Tuning a nanobody against PaaD

An arginine on a helix stands out among the strands and loops that form this binding site on the phenylacetic acid degradation protein PaaD, from Pseudomonadota. Every structure here is a prediction, and every change in binding is computed from those structures rather than measured.

The target sequence is: MLSGDKASAALGMELQNVGAGTATLSMLVRRDMVNGHNIAHGGMVFSLADTAFACACNSHNVVNVAQSCHINFTRPALLGDVLTAKAVEVTRGRRSGVYDVRVENQDGKLVALFRGQCANLNENIVET

The starting nanobody (VHH) sequence is: QVQLVETGGGLVQAGGSLRLSCAASGRTDGIRVMAWFRQAPGTEREFVALIYRSGSAEYADSVKGRFVISRDNDKNMAYLQMNSLKSEDTAIYYCGAWAKVYDESTGRYLNYFYWGQGTQVTVSS

Folding the sequences together gives this model.
């Protein structure tokens, strides 16, 4: 999943683990990700969580696409933080799945909670 | 595995200077970033400075212009030169490293963040 993803590579995301319905990724918060108060733009944290979600929902060797995502930011991500996003499957059916992602900093403090719903492309598109 | 050991902490008068050292050992060839964090009593640990293998550095606003981070890649050392110290700089200073290390259980290079044990810096008025 992460192989060939130019967006995740450009942000310096590193894969830690992929299992059945699970994925863990890490990312350093760089100067080019923060505002004038050294707080990472929410989109950077979202991109990390979304990438972990995508890896988890595609871990079953079927093509899935994101259908909806929601994120709550619980703590600012700051310049110099190393963020870890851990995605776990909540439920999976034939047509869709729901995944939770927890984003934590290097001290284990919660930075964001993310929930994504993905849709199985083959089960939701007629081939012909 | 990476081990980090800090030295150079101590008591110093306000306006003074102090130099911290961090020695990295173990699987050091995968260290991408070395960093300093600090924690004052009753606060969360906060970022101070980081330095890439290239020598490029970033600083927290509170220390910019007063602190200088450097590294010696051949000796696997990072240094924090702290100048114009203030009482609010009093804290335990921790060395950190973000390193890509071969993990035999997975057969992959994985990223880990390693902490030192910390060294106390006390700035008296």
């Amino acid at each position: 999943m992460l192989s060939g993803d130019k967006a995740s590579a450009a942000l310096g995301m590193e894969l830690q683990n992929v299992g059945a319905g699970t994925a863990t990724l890490s990312m350093l918060v760089r100067r080019d990700m923060v505002n004038g108060h050294n707080i990472a733009h929410g989109g950077m944290v979202f991109s990390l969580a979304d990438t972990a979600f995508a890896c988890a929902c595609n871990s079953h060797n079927v093509v899935n696409v994101a259908q909806s995502c929601h994120i709550n930011f619980t703590r600012p991500a700051l310049l110099g933080d190393v963020l870890t996003a851990k995605a776990v499957e909540v439920t999976r059916g034939r047509r869709s799945g729901v995944y939770d992602v927890r984003v934590e900093n290097q001290d284990g403090k919660l930075v964001a909670l993310f929930r994504g719903q993905c849709a199985n492309l083959n089960e939701n598109i007629v081939e012909t | 595995q990476v081990q980090l050991v800090e030295t150079g902490g101590g008591l110093v008068q306000a306006g003074g200077s102090l130099r911290l050292s961090c020695a990295a050992s173990g699987r050091t060839d995968g260290i991408r970033v070395m960093a300093w964090f600090r924690q004052a009593p009753g606060t969360e640990r906060e970022f101070v400075a980081l330095i890439y293998r290239s020598g490029s550095a970033e600083y927290a606003d509170s220390v910019k212009g007063r602190f200088v981070i450097s590294r010696d890649n051949d000796k696997n050392m990072a240094y924090l030169q702290m100048n114009s110290l203030k009482s609010e700089d009093t804290a335990i200073y921790y060395c950190g490293a973000w390193a890509k290390v071969y993990d035999e259980s997975t057969g992959r290079y994985l990223n880990y963040f390693y902490w030192g044990q910390g060294t106390q810096v006390t700035v008296s008025s």

Residues are numbered sequentially along each chain, not by an antibody scheme. Each step makes one substitution in the current lead, the best nanobody so far, and is judged against it.

1. What does L110M, in CDR3, do to the starting design? Predicted affinity increases, and M110 is carried forward. Methionine rests against the target's Q16, as leucine does. Elsewhere, the binder's D61 gains a salt bridge to the helical arginine, target R31, and the binder's R108 gains a hydrogen bond to target N17. The flexible, unbranched side chain may let the interface settle more favorably.

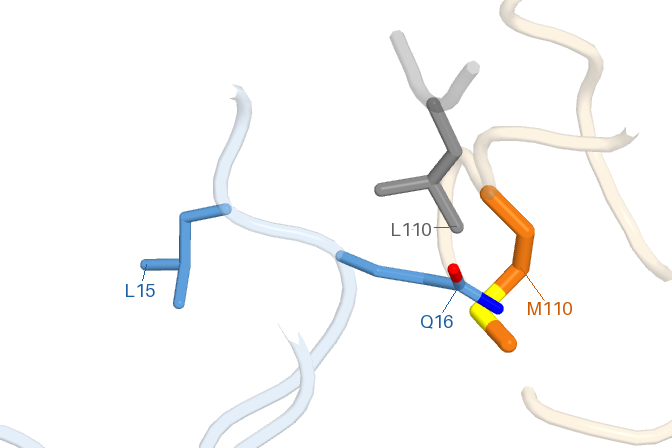
L110M is shown beside target L15 and Q16, with the old side chain in gray, the new one in orange and the target's residues in blue. Only one of the repeated predictions is pictured each time, with dashes for its possible hydrogen bonds; the discussion ignores those that don't recur across predictions.

2. How does L50D, in CDR2, fare? Computed binding goes down, so L50 stays. Leucine sits against the target's L28, whereas aspartate loses that contact and only grazes target G80. A short, charged side chain is probably a poor partner for this nonpolar spot.

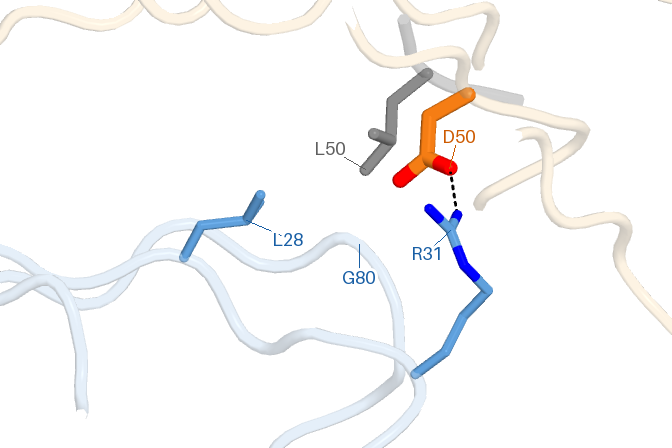
L50D is shown with target L28, R31 and G80.

3. What happens with E58I, also in CDR2? The variant is expected to be a far weaker binder and is set aside. Glutamate lies along the target's R31 and forms a salt bridge with it, while with isoleucine the nanobody cannot be placed reliably on the target. Losing the charge pair is a likely cause, though there are no dependable new contacts to check.

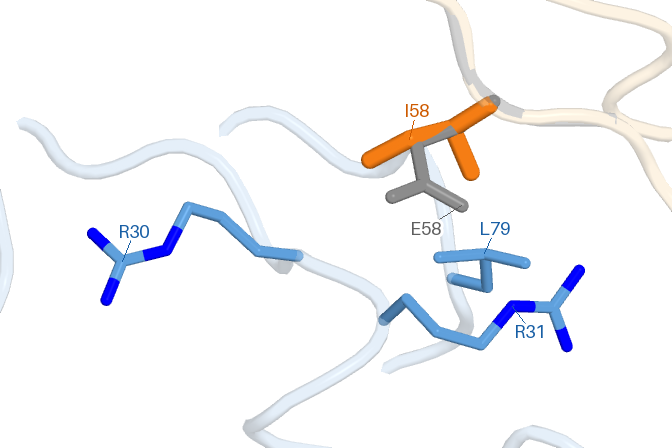
E58I is laid onto the earlier design's pose, near target R30, R31 and L79.

4. Does W98Y, exchanging one CDR3 aromatic for another, make a difference? Predicted affinity decreases, and the current lead keeps W98. Tryptophan spreads across the target's strand residues E14, S26, M27, L28 and V82. Tyrosine makes a hydrogen bond to S26 but stays packed only against V82, which suggests that the new bond cannot replace the coverage of the larger ring system.

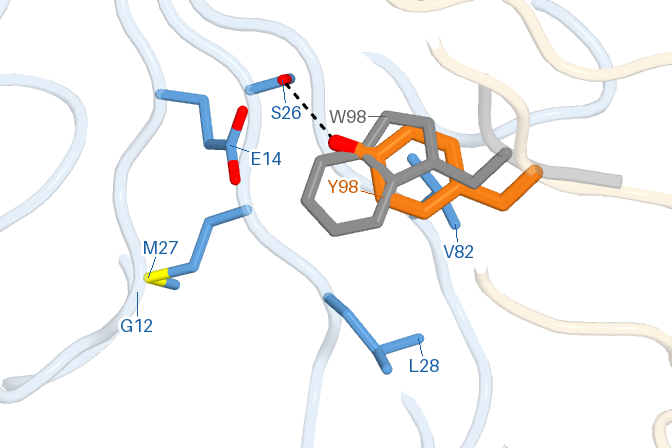
W98Y is shown among target G12, E14, S26, M27, L28 and V82.

5. What about F113H, near the end of CDR3? Computed binding goes down sharply, and the substitution is dropped. Phenylalanine nestles against the target's V82 and Q106, but the histidine variant yields no trustworthy bound arrangement. Its smaller, more polar ring presumably covers this patch less well.

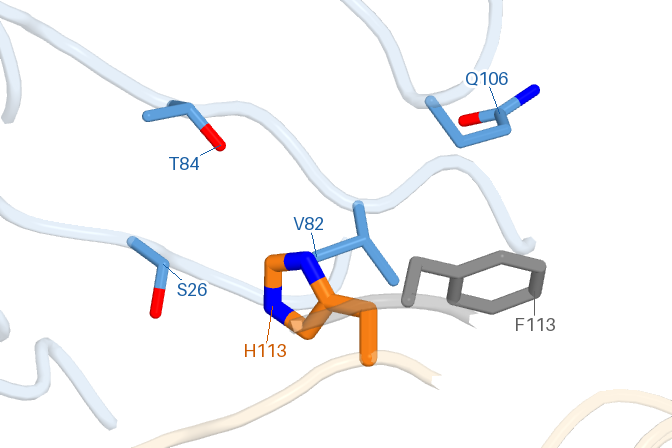
F113H appears with target S26, V82, T84 and Q106.

6. How does the amide substitution E58Q compare with the current lead? Predicted affinity decreases greatly, so E58 remains. Glutamine has nearly the shape of glutamate but cannot form its salt bridge to target R31, and the modelled complex becomes uncertain. Since isoleucine and glutamine fare alike, the negative charge seems to be what matters here.

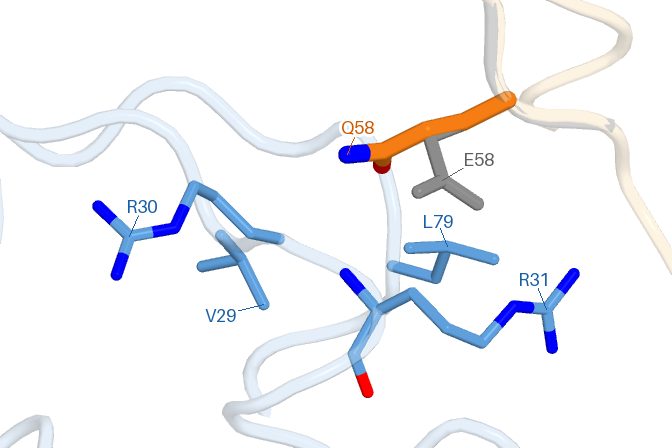
E58Q is overlaid on the earlier design's pose, with target V29, R30, R31 and L79.

7. What comes of R32K, in CDR1? This variant is expected to be a stronger binder and becomes the current lead. Arginine leans on the target's E14 and forms a salt bridge with it, while lysine keeps the positive charge but only brushes E14. The contacts do not explain the gain, though they suggest that this salt bridge is dispensable.

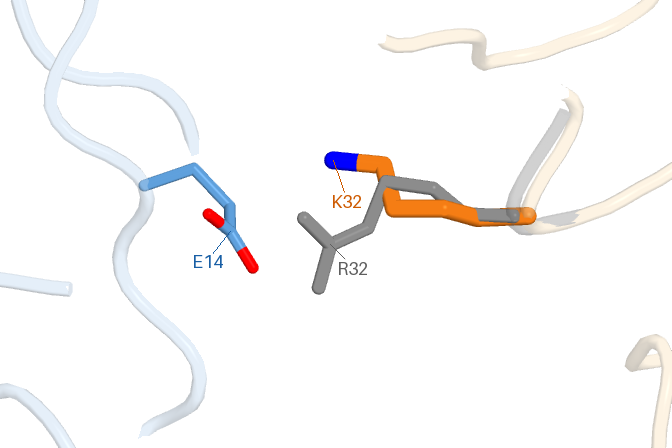
R32K is shown next to target E14.

8. What is the effect of F113Y, which adds a hydroxyl to the ring? Computed binding goes up, and Y113 joins K32 and M110 in the current lead. Tyrosine keeps phenylalanine's packing against target V82 and Q106 and, unlike histidine, preserves the six-membered ring. The hydroxyl may suit the polar surroundings of Q106, but no new hydrogen bond appears to account for the gain.

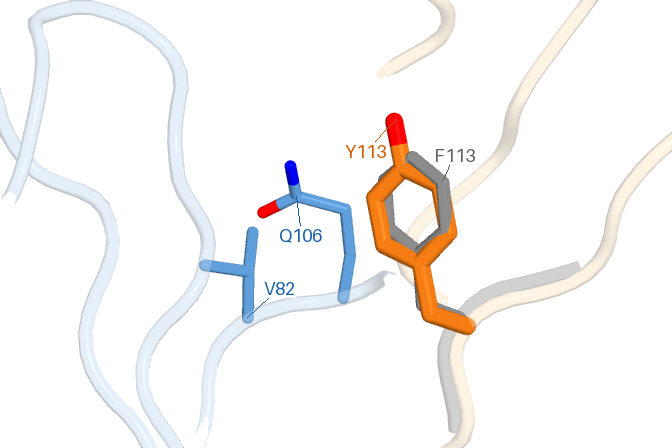
F113Y is shown with target V82 and Q106.

9. Where does N111D, in CDR3, take the design? Predicted affinity decreases steeply, and N111 is retained. Asparagine rests against the target's E14, so aspartate brings one negative charge close to another. It does pack against target Q16 and gain hydrogen bonds to S26 and, through backbone, to Q16. However, the hydrogen bonds from binder D61 to target N38 and from binder W115 to the backbone of target Q106 disappear. Repulsion, perhaps with a shift of the whole interface, seems to outweigh the new contacts.

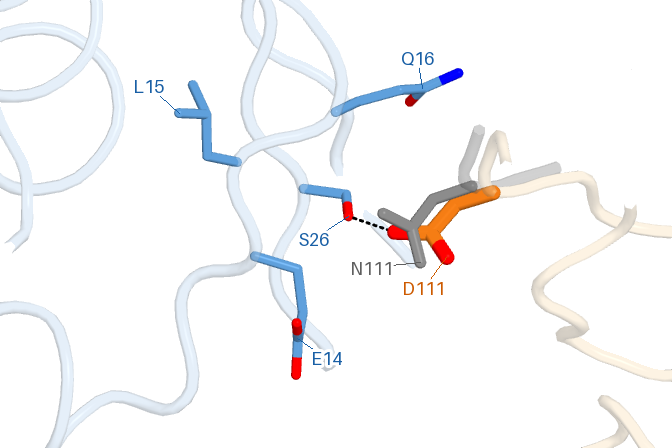
N111D appears beside target E14, L15, Q16 and S26.

10. Does E104D, shortening an acidic CDR3 side chain, change anything? Computed binding stays about level, and the current lead keeps E104. Neither side chain makes lasting contact with the target and the charge is the same, which fits the lack of effect.

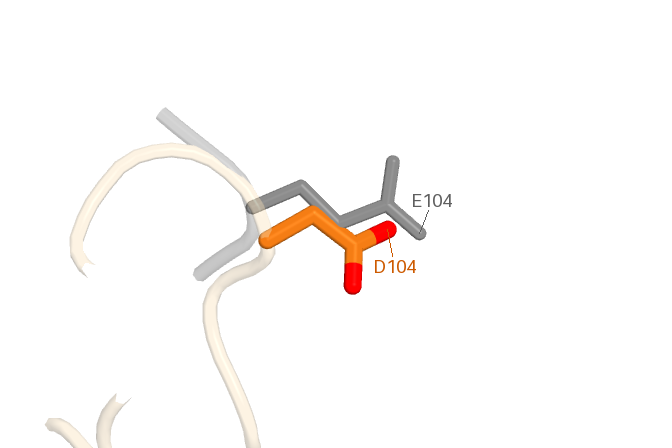
E104D is shown with no target residue close enough to draw.

11. What follows from Y52G, which removes a CDR2 side chain? Predicted affinity is essentially unchanged, and Y52 stays. Tyrosine lies against the target's L28, while glycine has no persistent contact. Meanwhile the binder's E58 gains packing against target L79, and its R108 against target N17. These may offset the loss, or the ring may simply contribute little.

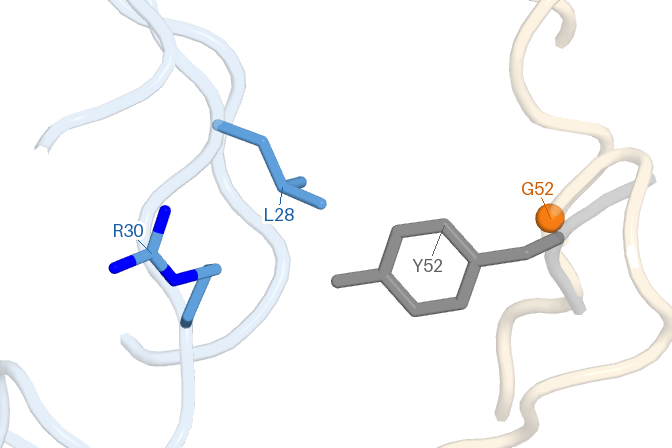
Y52G is shown near target L28 and R30.

12. How does the design respond to Y112E, in CDR3? It is expected to be a much weaker binder, so Y112 is kept. Both side chains only skim the target's Q16, and direct contacts leave the drop unexplained. Tyrosine might support the shape of CDR3, or the added charge might be unwelcome in a loop that passes target E14.

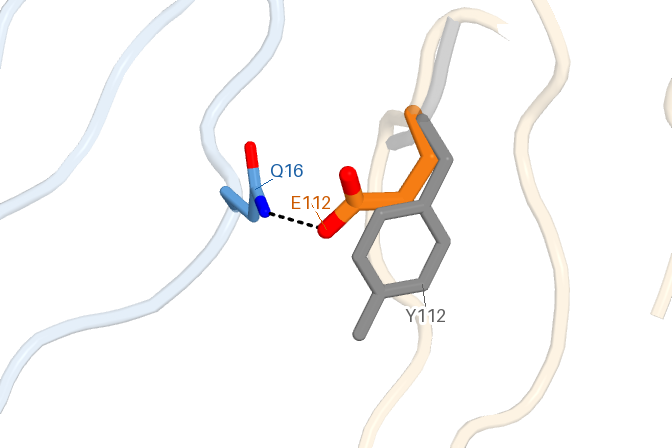
Y112E is shown alongside target Q16.

13. And what does Y113T do? Computed binding goes down a long way, and the current lead holds on to Y113. Tyrosine covers target V82 and Q106, whereas threonine leaves the nanobody without a convincing placement. Taken with the histidine result, this points to a need for a large, mostly nonpolar ring, which a hydroxyl on a short side chain cannot replace.

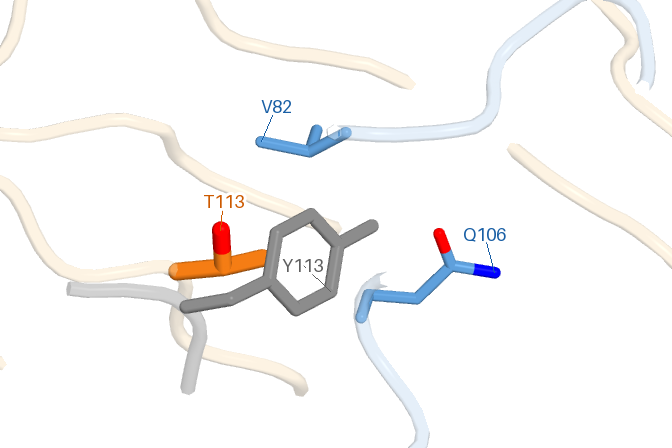
Y113T appears with target V82 and Q106.

14. Does Y59E, in CDR2, alter the prediction? Predicted affinity holds roughly steady, and the substitution is not adopted. Both residues make a backbone hydrogen bond to target R31, and the binder's R108 gains packing against target N17. A contact made through the backbone probably depends little on the side chain.

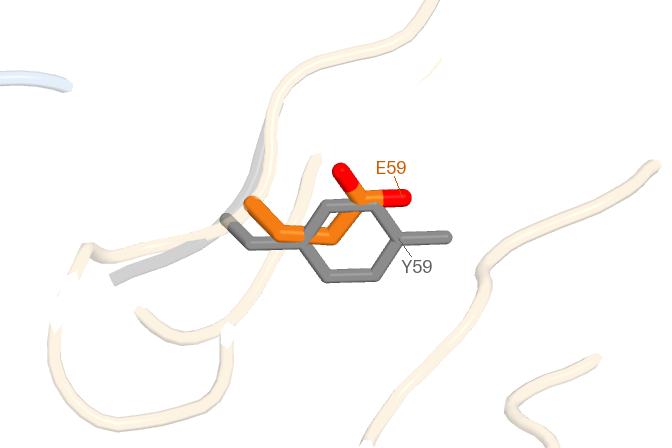
Y59E is shown without target residues, none being near enough to draw.

15. What results from R108T, in CDR3? The variant is expected to bind about as well as the current lead, which keeps R108. Arginine's hydrogen bond to target N17 gives way to threonine's glancing contact with target Q16. That bond therefore seems to add little, and is unlikely by itself to explain the gain from L110M.

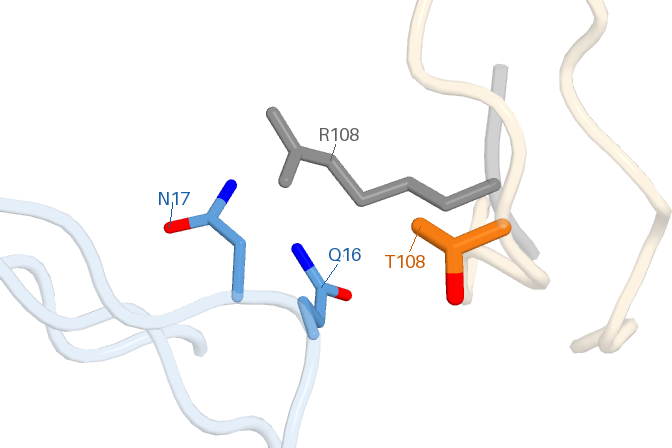
R108T is shown beside target Q16 and N17.

The best design overall is the one from step 8, carrying R32K, L110M and F113Y. It is expected to be a far stronger binder than the starting nanobody, and its interface is predicted with confidence.

Its sequence is: QVQLVETGGGLVQAGGSLRLSCAASGRTDGIKVMAWFRQAPGTEREFVALIYRSGSAEYADSVKGRFVISRDNDKNMAYLQMNSLKSEDTAIYYCGAWAKVYDESTGRYMNYYYWGQGTQVTVSS

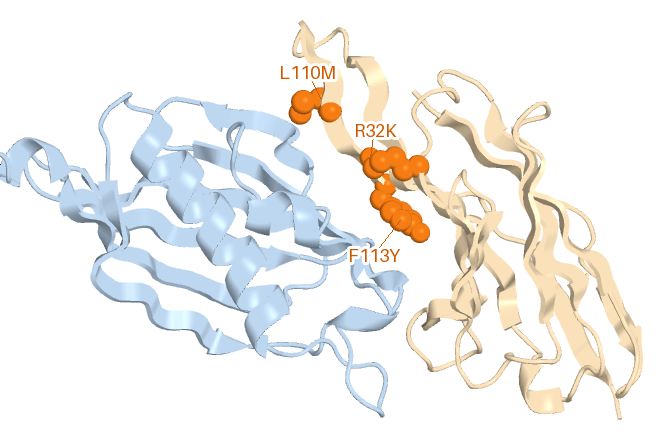
The whole final complex is shown with the target in pale blue, the binder in pale orange and the side chains that differ from the start as orange spheres.

What, then, does PaaD want from a binder? The predictions favor a negative charge facing its R31, supplied by glutamate at binder position 58, together with broad packing across its strands. That means tryptophan at 98 over the patch from target E14 to L28 and V82, leucine at 50 against target L28, and a large aromatic ring at 113 against target V82 and Q106, with tyrosine ahead of phenylalanine. They also prefer methionine to leucine at 110 and lysine to arginine at 32.

Binder positions 52, 59, 104 and 108 each tolerate the one substitution tried, without predicted benefit. The predictions argue against neutralizing position 58, shrinking the rings at 98 or 113, and placing acidic side chains at 50, at 112, or at 111 beside the target's E14.